Shaping a minibinder against a Stomatobaculum thioredoxin family protein

The starting design was an 86-residue helical minibinder, set against a thioredoxin family protein from Stomatobaculum. All structures and binding outcomes here came from computation, and none from measurement.

Target sequence: MTVEIKQYGAETCAPCVAIRRKLEEWQQAHPTVIYRYLPIEDHQEEAAQKGILSVPTVIAVIDGTEVAREAGYFSLDKMLTRLERYMKMAGEAES

Starting binder: SRALYMYRLAKYVEKTAKDPEVRRAMRRLIEIYEKYKDILSDREILRLLKRRIDNLYKKVSERLPDDNPDRMAVEFLKRTVNKFLQ

Predicted structure:
């Protein structure tokens, strides 16, 4: 099972910094999860292709399937709880 | 196989879900897989499962909040079967 969290952000975006810190801390407790921070100015084509209109945007992917996406004002804790549930479901289906 | 993966998801959700409509729907997905696993192709089974998952998601999304664990589980099934049929 491959789990990836992608966060699109910008240097001038204070909420992006706060979310990045929380995601880095969460990822330390989930060391097999790939966390990527993507400055939107360096990923403009990818952001356009994925319909990313604002920062912060956080996307979670399990085995190539986008399973969650949040942008702007959202609860990161609720998003991560949803992701943990999906990881458990995927793990049960693989075993 | 991808249909077997969906079957295992359905078994897990049937065991763990609290909502009776979700549990009944999972039992139906299990029955479809068991009936057709030696008769239909993987893709044909996935199409049968998708029809029921889409209908279930419509019903639960109208009735349950988006943070309900059973609604979240159905949404995962929906995203997964759609990915498999791409």
């Amino acid at each position: 099972m491959t789990v990836e969290i992608k966060q699109y952000g910008a240097e001038t975006c204070a909420p992006c910094v706060a979310i990045r810190r929380k995601l880095e801390e969460w990822q330390q407790a989930h060391p097999t999860v790939i966390y990527r921070y993507l400055p939107i100015e360096d990923h403009q084509e990818e952001a356009a292709q994925k319909g990313i209109l604002s920062v912060p945007t956080v996307i979670a992917v399990i085995d190539g399937t986008e399973v969650a996406r949040e942008a702007g004002y959202f609860s990161l804790d609720k998003m991560l709880t949803r992701l943990e549930r999906y990881m458990k479901m995927a793990g049960e289906a693989e075993s | 196989s991808r249909a077997l993966y969906m079957y295992r998801l359905a078994k897990y959700v049937e065991k763990t879900a609290k909502d009776p409509e979700v549990r009944r729907a999972m039992r139906r997905l299990i029955e479809i897989y068991e009936k057709y696993k030696d008769i239909l192709s993987d893709r044909e089974i996935l199409r049968l499962l998708k029809r029921r998952i889409d209908n279930l998601y419509k019903k639960v999304s109208e009735r349950l909040p988006d943070d309900n664990p059973d609604r979240m589980a159905v949404e995962f099934l929906k995203r997964t079967v759609n990915k498999f049929l791409q």

The binder lay across the target's C-terminal helix. From the binder's first helix, Y5, R8, L9 and Y12 covered a stretch between target residues K88 and A93. From its fourth helix, P69, M72, A73, E75 and F76 met the target's R82, R85, Y86 and M89, while R79 and K83 reached the neighbouring strand and loop, G64 to V67. Each mutant was made from the best design so far, the baseline, and compared with it.

The first mutant combined R8→H and L9→I in the first helix with R79→L in the fourth, and the change seemed to do nothing for predicted binding. H8 and I9 stayed against the target's A93 but gave up, respectively, a hydrogen bond to its backbone and contact with M89. L79 traded a hydrogen bond to the target's E66 backbone for nonpolar contact with Y86, keeping V67. Gains and losses may have cancelled, and the baseline stood.

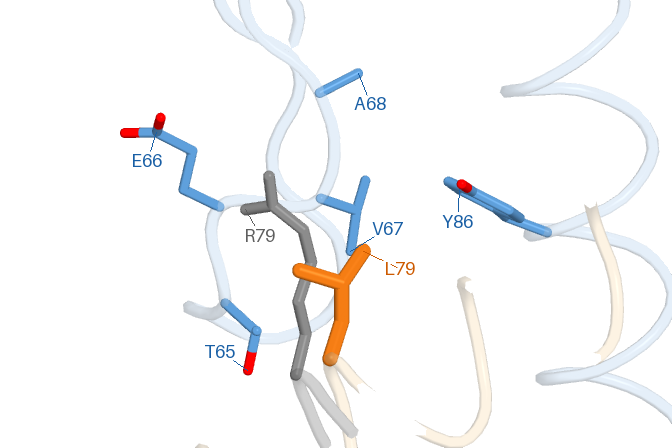
R79→L near target residues E66, V67 and Y86, with the old side chain gray, the new one orange and the target's residues blue. In every panel, a dashed line is a polar contact in that particular model; the text counts only contacts that most of the models share.

A mutant carrying Y12→R, D66→E and M72→T was predicted to associate far less readily than the baseline. Y12 had rested on the target's K88, M89 and E92, loop residue D66 had made a backbone hydrogen bond to R82, and M72 had lain against R82, R85 and Y86. No reliable pose emerged, so the damage could not be traced to one replacement.

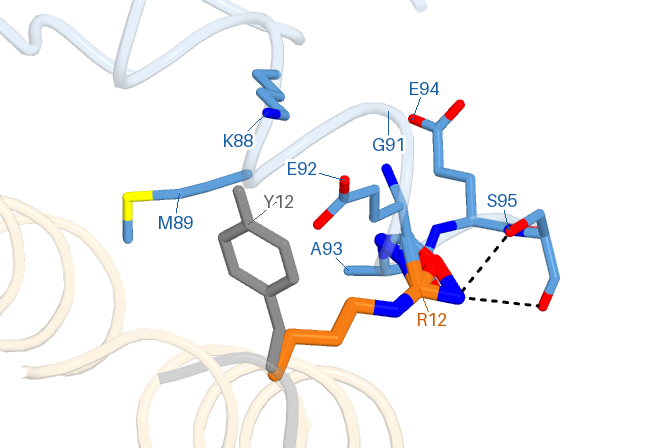
Y12→R near target residues K88, M89 and E92.

With Y12→F alone, the binder was expected to bind much less strongly. Phenylalanine keeps the ring and drops only the hydroxyl, yet the complex no longer had a dependable arrangement. The tyrosine had shown no hydrogen bond to the target, so its contacts did not explain the loss.

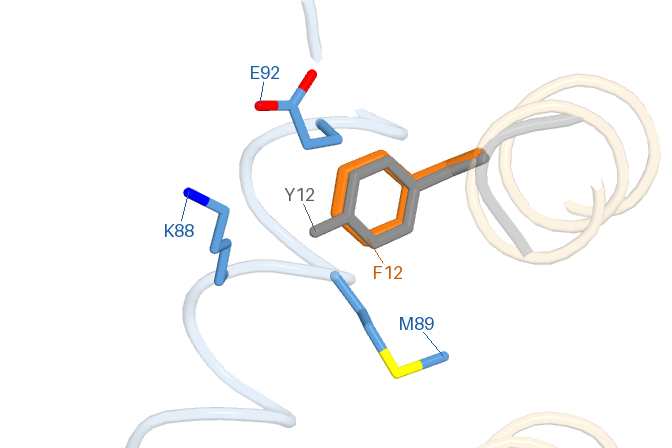
Y12→F laid onto the earlier design's pose, with target residues K88, M89 and E92.

For Y12→L, the computed result was a large decrease in binding, again without a trustworthy pose. Leucine is hydrophobic, but it lacks the flat face that tyrosine had offered the target's K88, M89 and E92, which may have mattered.

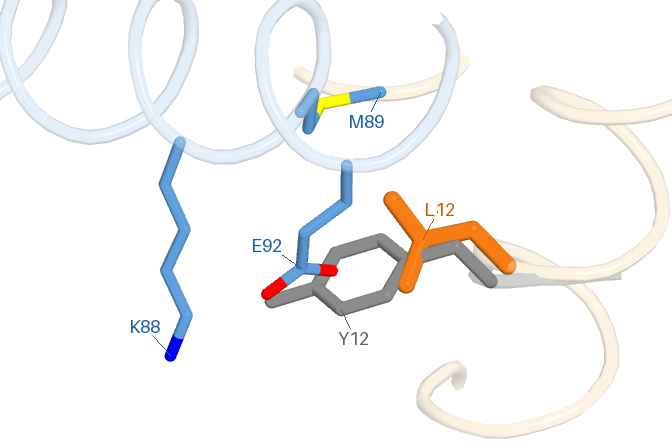
Y12→L beside target residues K88, M89 and E92.

The binder was next modified by M72→D, and its predicted affinity rose. Like methionine, the aspartate touched the target's R82 and Y86 and made a backbone hydrogen bond to Y86, but it also formed a salt bridge with R85. A negative charge probably suited this arginine-rich patch better than a neutral chain. This mutant became the baseline.

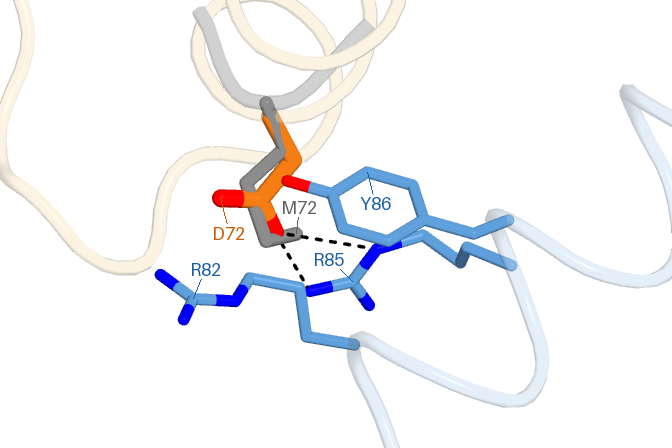
M72→D among target residues R82, R85 and Y86.

Making Y5→W, Y12→M and P69→D together seemed to hurt predicted binding badly. Y5 had touched the target's A93, and P69, early in the fourth helix, had sat against R85. The new acid might have been expected to suit that arginine, but the mutant, which also lacked the ring at 12, could not be placed with confidence.

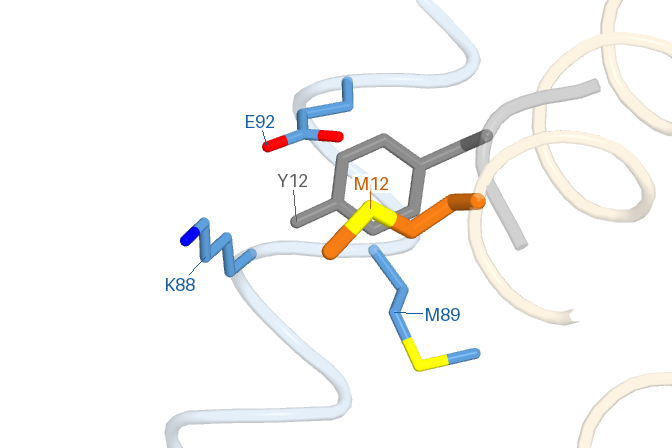
Y12→M next to target residues K88, M89 and E92.

The R8→K, Y12→G and P69→L mutant was modelled as associating far less readily, and its pose was uncertain. In the baseline, R8 lay on the target's A93 and S95. Lysine kept that charge, but glycine removed the whole side chain at 12 and tends to loosen helices, making it a plausible, though unproven, culprit.

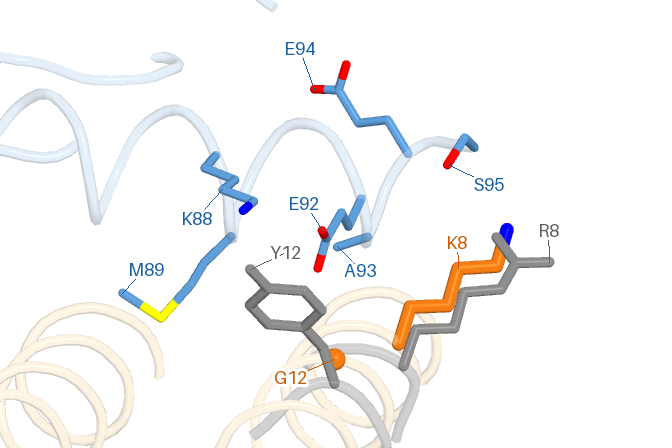
R8→K and Y12→G with target residues K88, M89 and E92 through S95.

Given L9→W, V13→W and A73→I, the binder was predicted to bind much more weakly. L9 and V13 in the first helix and A73 in the fourth all bordered the target's M89, V13 only faintly. Enlarging all three probably overcrowded that spot, though there was no credible pose to confirm it.

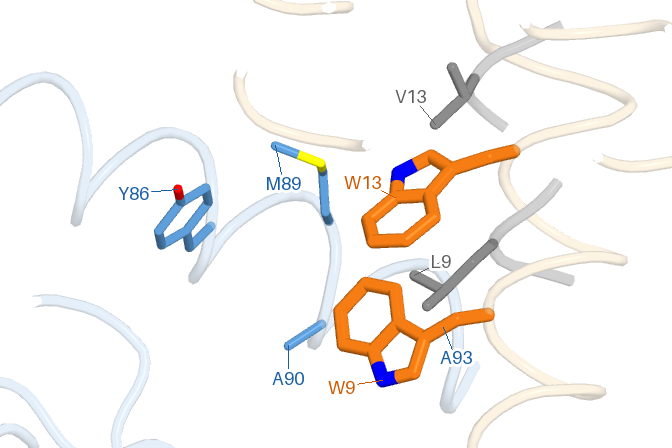
L9→W and V13→W near target residues Y86, M89, A90 and A93.

For L9→M, Y12→H and E75→H, the calculation showed essentially no change in binding. M9 kept the target's M89 but lost A93, and H12 kept M89 and E92 but lost K88. H75 gave up the salt bridge to the target's R82, while the binder's V13 and L77 settled against M89. A smaller ring at 12 was thus tolerated in this company, and the baseline was kept.

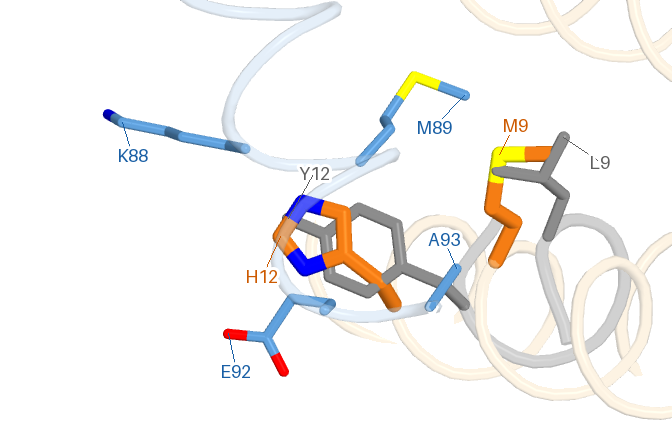
Y12→H and L9→M with target residues K88, M89, E92 and A93.

When the binder was altered by I39→K, its predicted affinity held steady. This loop position made no lasting contact with the target as either residue. The salt bridge between the binder's E75 and the target's R82 disappeared at no evident cost, suggesting it was dispensable. The replacement was not retained.

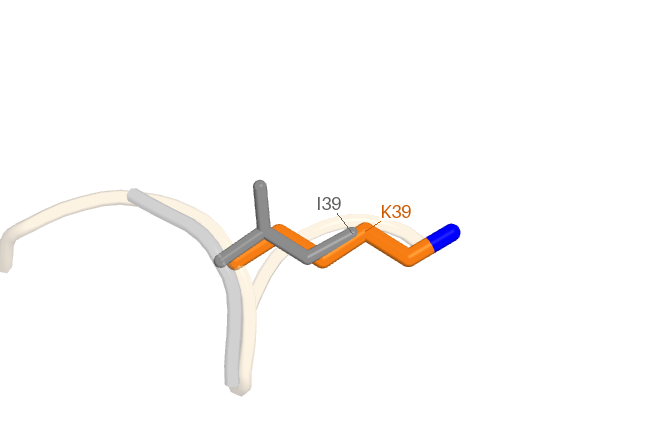
I39→K, with no target residue close enough to be drawn.

Y12→F was then tried on the baseline containing D72, and it seemed to make no difference to predicted binding. F12 covered the target's K88, M89 and E92 just as tyrosine had. The same replacement had been very costly in the starting design, so perhaps the D72 salt bridge made the interface more forgiving. The baseline kept its tyrosine.

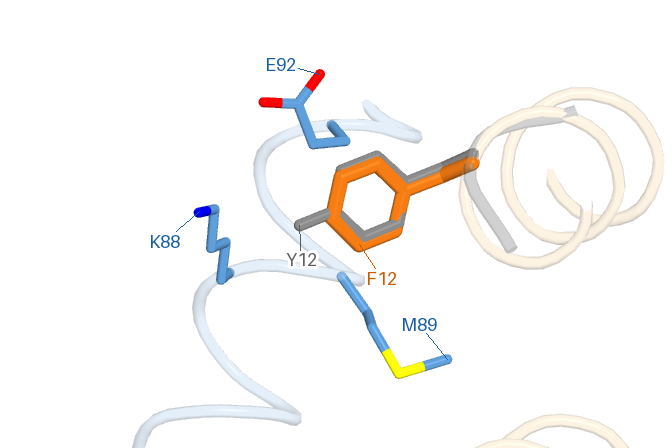
Y12→F beside target residues K88, M89 and E92.

The mutant with A25→G, L77→A and R79→I was predicted to associate more readily than the baseline. Neither position 25, in the second helix, nor 77, in the fourth, held a steady contact before or after. R79 had hydrogen-bonded to the backbone of the target's E66 and V67, whereas I79 nestled against V67 and Y86. The binder's F76 also gained the target's A90, and the backbone of its D67 bonded to R85, while D72 shifted from Y86 toward R85 and L9 left A93.

Better hydrophobic packing is a reasonable reading, but I79 was never tested alone, and the similar L79 had been part of a neutral mutant. All three replacements went into the new baseline.

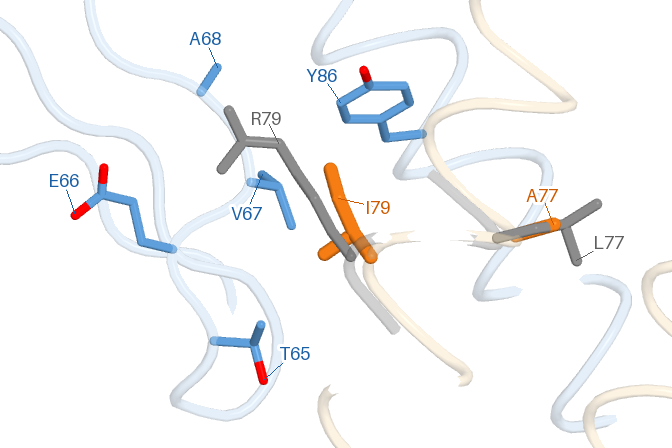
R79→I and L77→A near target residues T65, E66, V67, A68 and Y86.

Edited by Y5→S, R8→D and E75→W, the binder was expected to bind far less strongly. S5 added a hydrogen bond to the target's A93 backbone, but D8 only grazed the end of the chain, where R8 had lain on A93 and S95. W75 exchanged a hydrogen bond to the target's Y86 for packing on V67 and Y86, and the binder's D67 lost its bond to R85. An acid near the target's E92 and E94 may have been repelled.

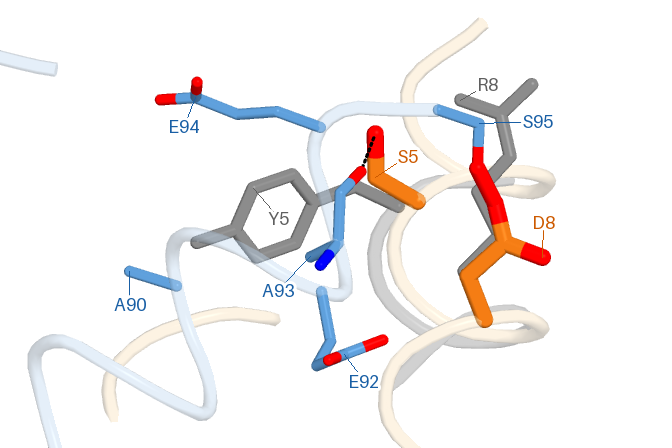
R8→D and Y5→S near target residues A90 and E92 through S95.

The computed outcome for R8→W, Y12→V and P69→M was a steep drop in binding. W8 kept the target's A93 but lost S95, and M69 stayed on R85. V12 reached only the target's E92, no longer covering K88 or M89. That shrunken footprint was a likely contributor, apparently not offset by small gains at the binder's Y5 and L9.

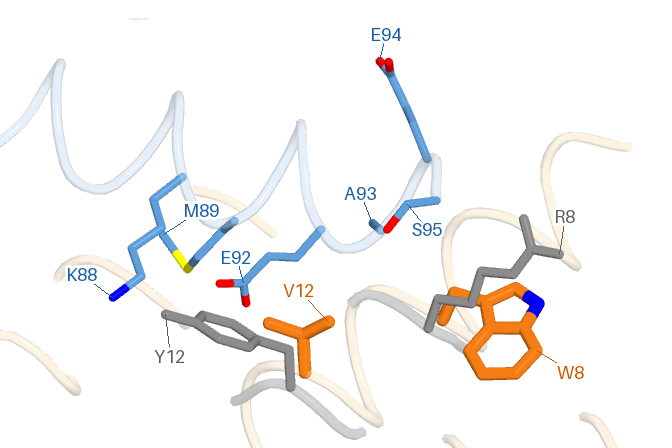
Y12→V and R8→W with target residues K88, M89 and E92 through S95.

With the single replacement F76→Q, predicted affinity fell sharply and no convincing pose remained. From the fourth helix, F76 had filled a hydrophobic patch formed by the target's Y86, M89 and A90. A polar amide would be costly to bury there and would cover less surface, which probably accounts for the loss.

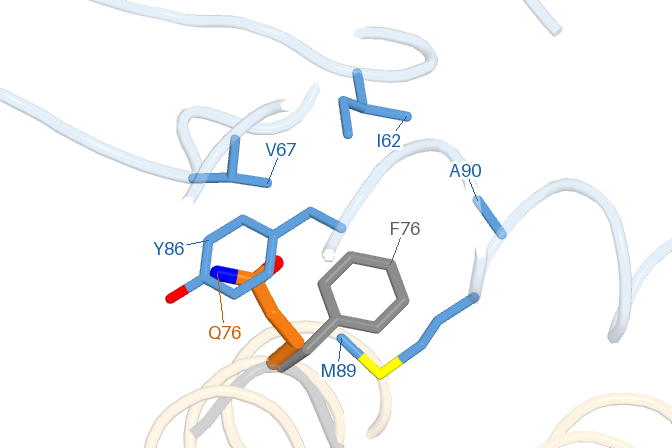
F76→Q laid onto the earlier design's pose, with target residues I62, V67, Y86, M89 and A90.

The combination of N68→K, D72→Q and E75→N appeared to do severe harm to modelled binding, leaving the pose unresolved. Loop residue N68 had brushed the target's R85, D72 had formed the salt bridge to it, and E75 had hydrogen-bonded to Y86. Removing two acids and adding a lysine likely made this region a poor match for the target's arginines.

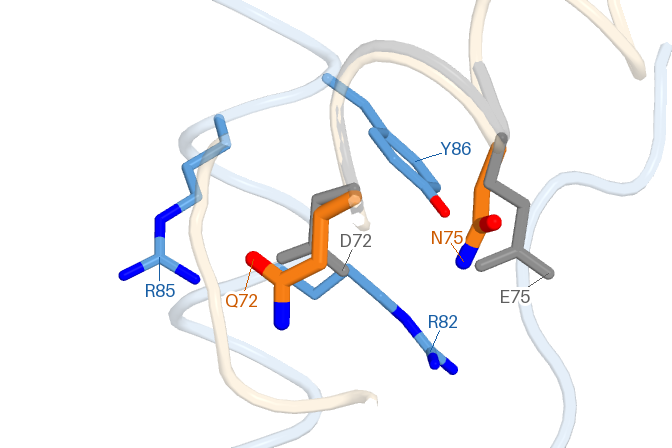
D72→Q and E75→N laid onto the earlier design's pose, with target residues R82, R85 and Y86.

A mutant bearing R8→N, L9→V and D72→A was computed to associate less readily. N8 hydrogen-bonded to the target's A93 backbone, but the shorter V9 scarcely reached M89. A72 could not form the salt bridge with the target's R85, and the D67 backbone bond to that arginine went too. This fitted the value of an acid at 72, although the replacements were not separated.

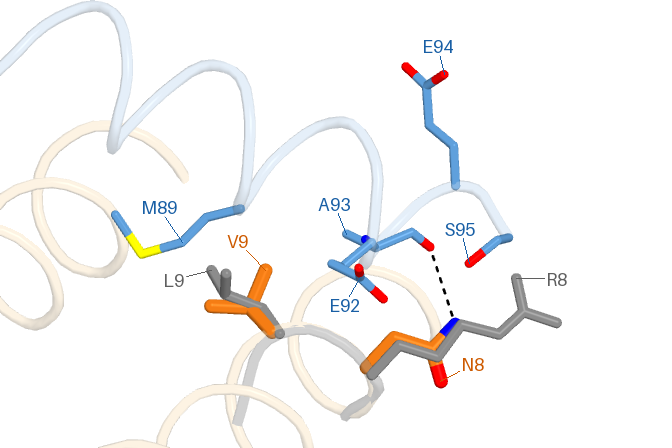
R8→N and L9→V near target residues M89 and E92 through S95.

With Y5→M, Y12→W and I79→V, the binder was predicted to bind much less tightly. M5 only skimmed the target's A93 and E94, and V79 kept V67 but fell short of Y86. W12 still covered the target's K88, M89 and E92, so a ring there did not guarantee a good result. The binder's D67 swapped its bond to R85 for a salt bridge with the target's K78, hinting at a shift in the fit.

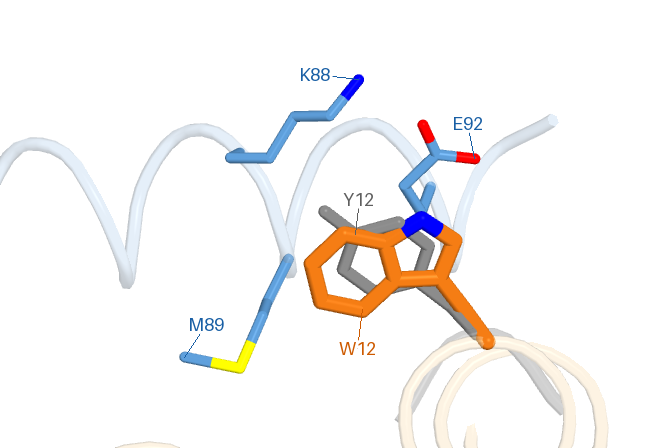
Y12→W beside target residues K88, M89 and E92.

The best design overall carried A25→G, M72→D, L77→A and R79→I. It was predicted to bind far better than the starting design, with a confidently modelled interface.

Final binder: SRALYMYRLAKYVEKTAKDPEVRRGMRRLIEIYEKYKDILSDREILRLLKRRIDNLYKKVSERLPDDNPDRDAVEFAKITVNKFLQ

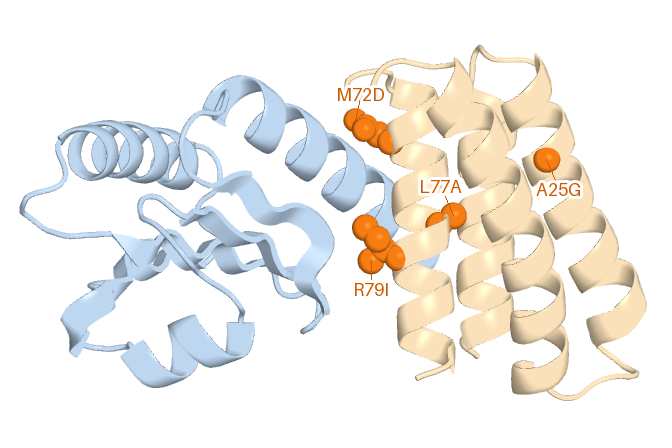
The whole final complex, with the target pale blue, the binder pale orange and the side chains that differ from the start as orange spheres.

The predictions favor a binder that pairs the target's exposed arginines with an acid and covers the adjacent hydrophobic surface. Aspartate at binder position 72, bridging to the target's R85, was the one gain isolated to a single replacement. Phenylalanine at 76 suited the target's Y86, M89 and A90, and glutamine there was strongly disfavored. At 79, isoleucine spanning the target's V67 and Y86 belonged to the best design, though it shared the credit.

On the binder's first helix, the predictions favor tyrosine at 12, lying across the target's K88, M89 and E92. Phenylalanine was tolerated only once D72 was present, histidine passed in one combination, and every mutant without an aromatic ring there fared far worse. Binder positions 9, 13 and 73 appear to want modest nonpolar side chains around the target's M89, with Y5 and R8 covering A93. The combinations to avoid are those that crowd the target's M89 with bulk, strip negative charge from around its R82 and R85, or bring an acid up to its acidic tail.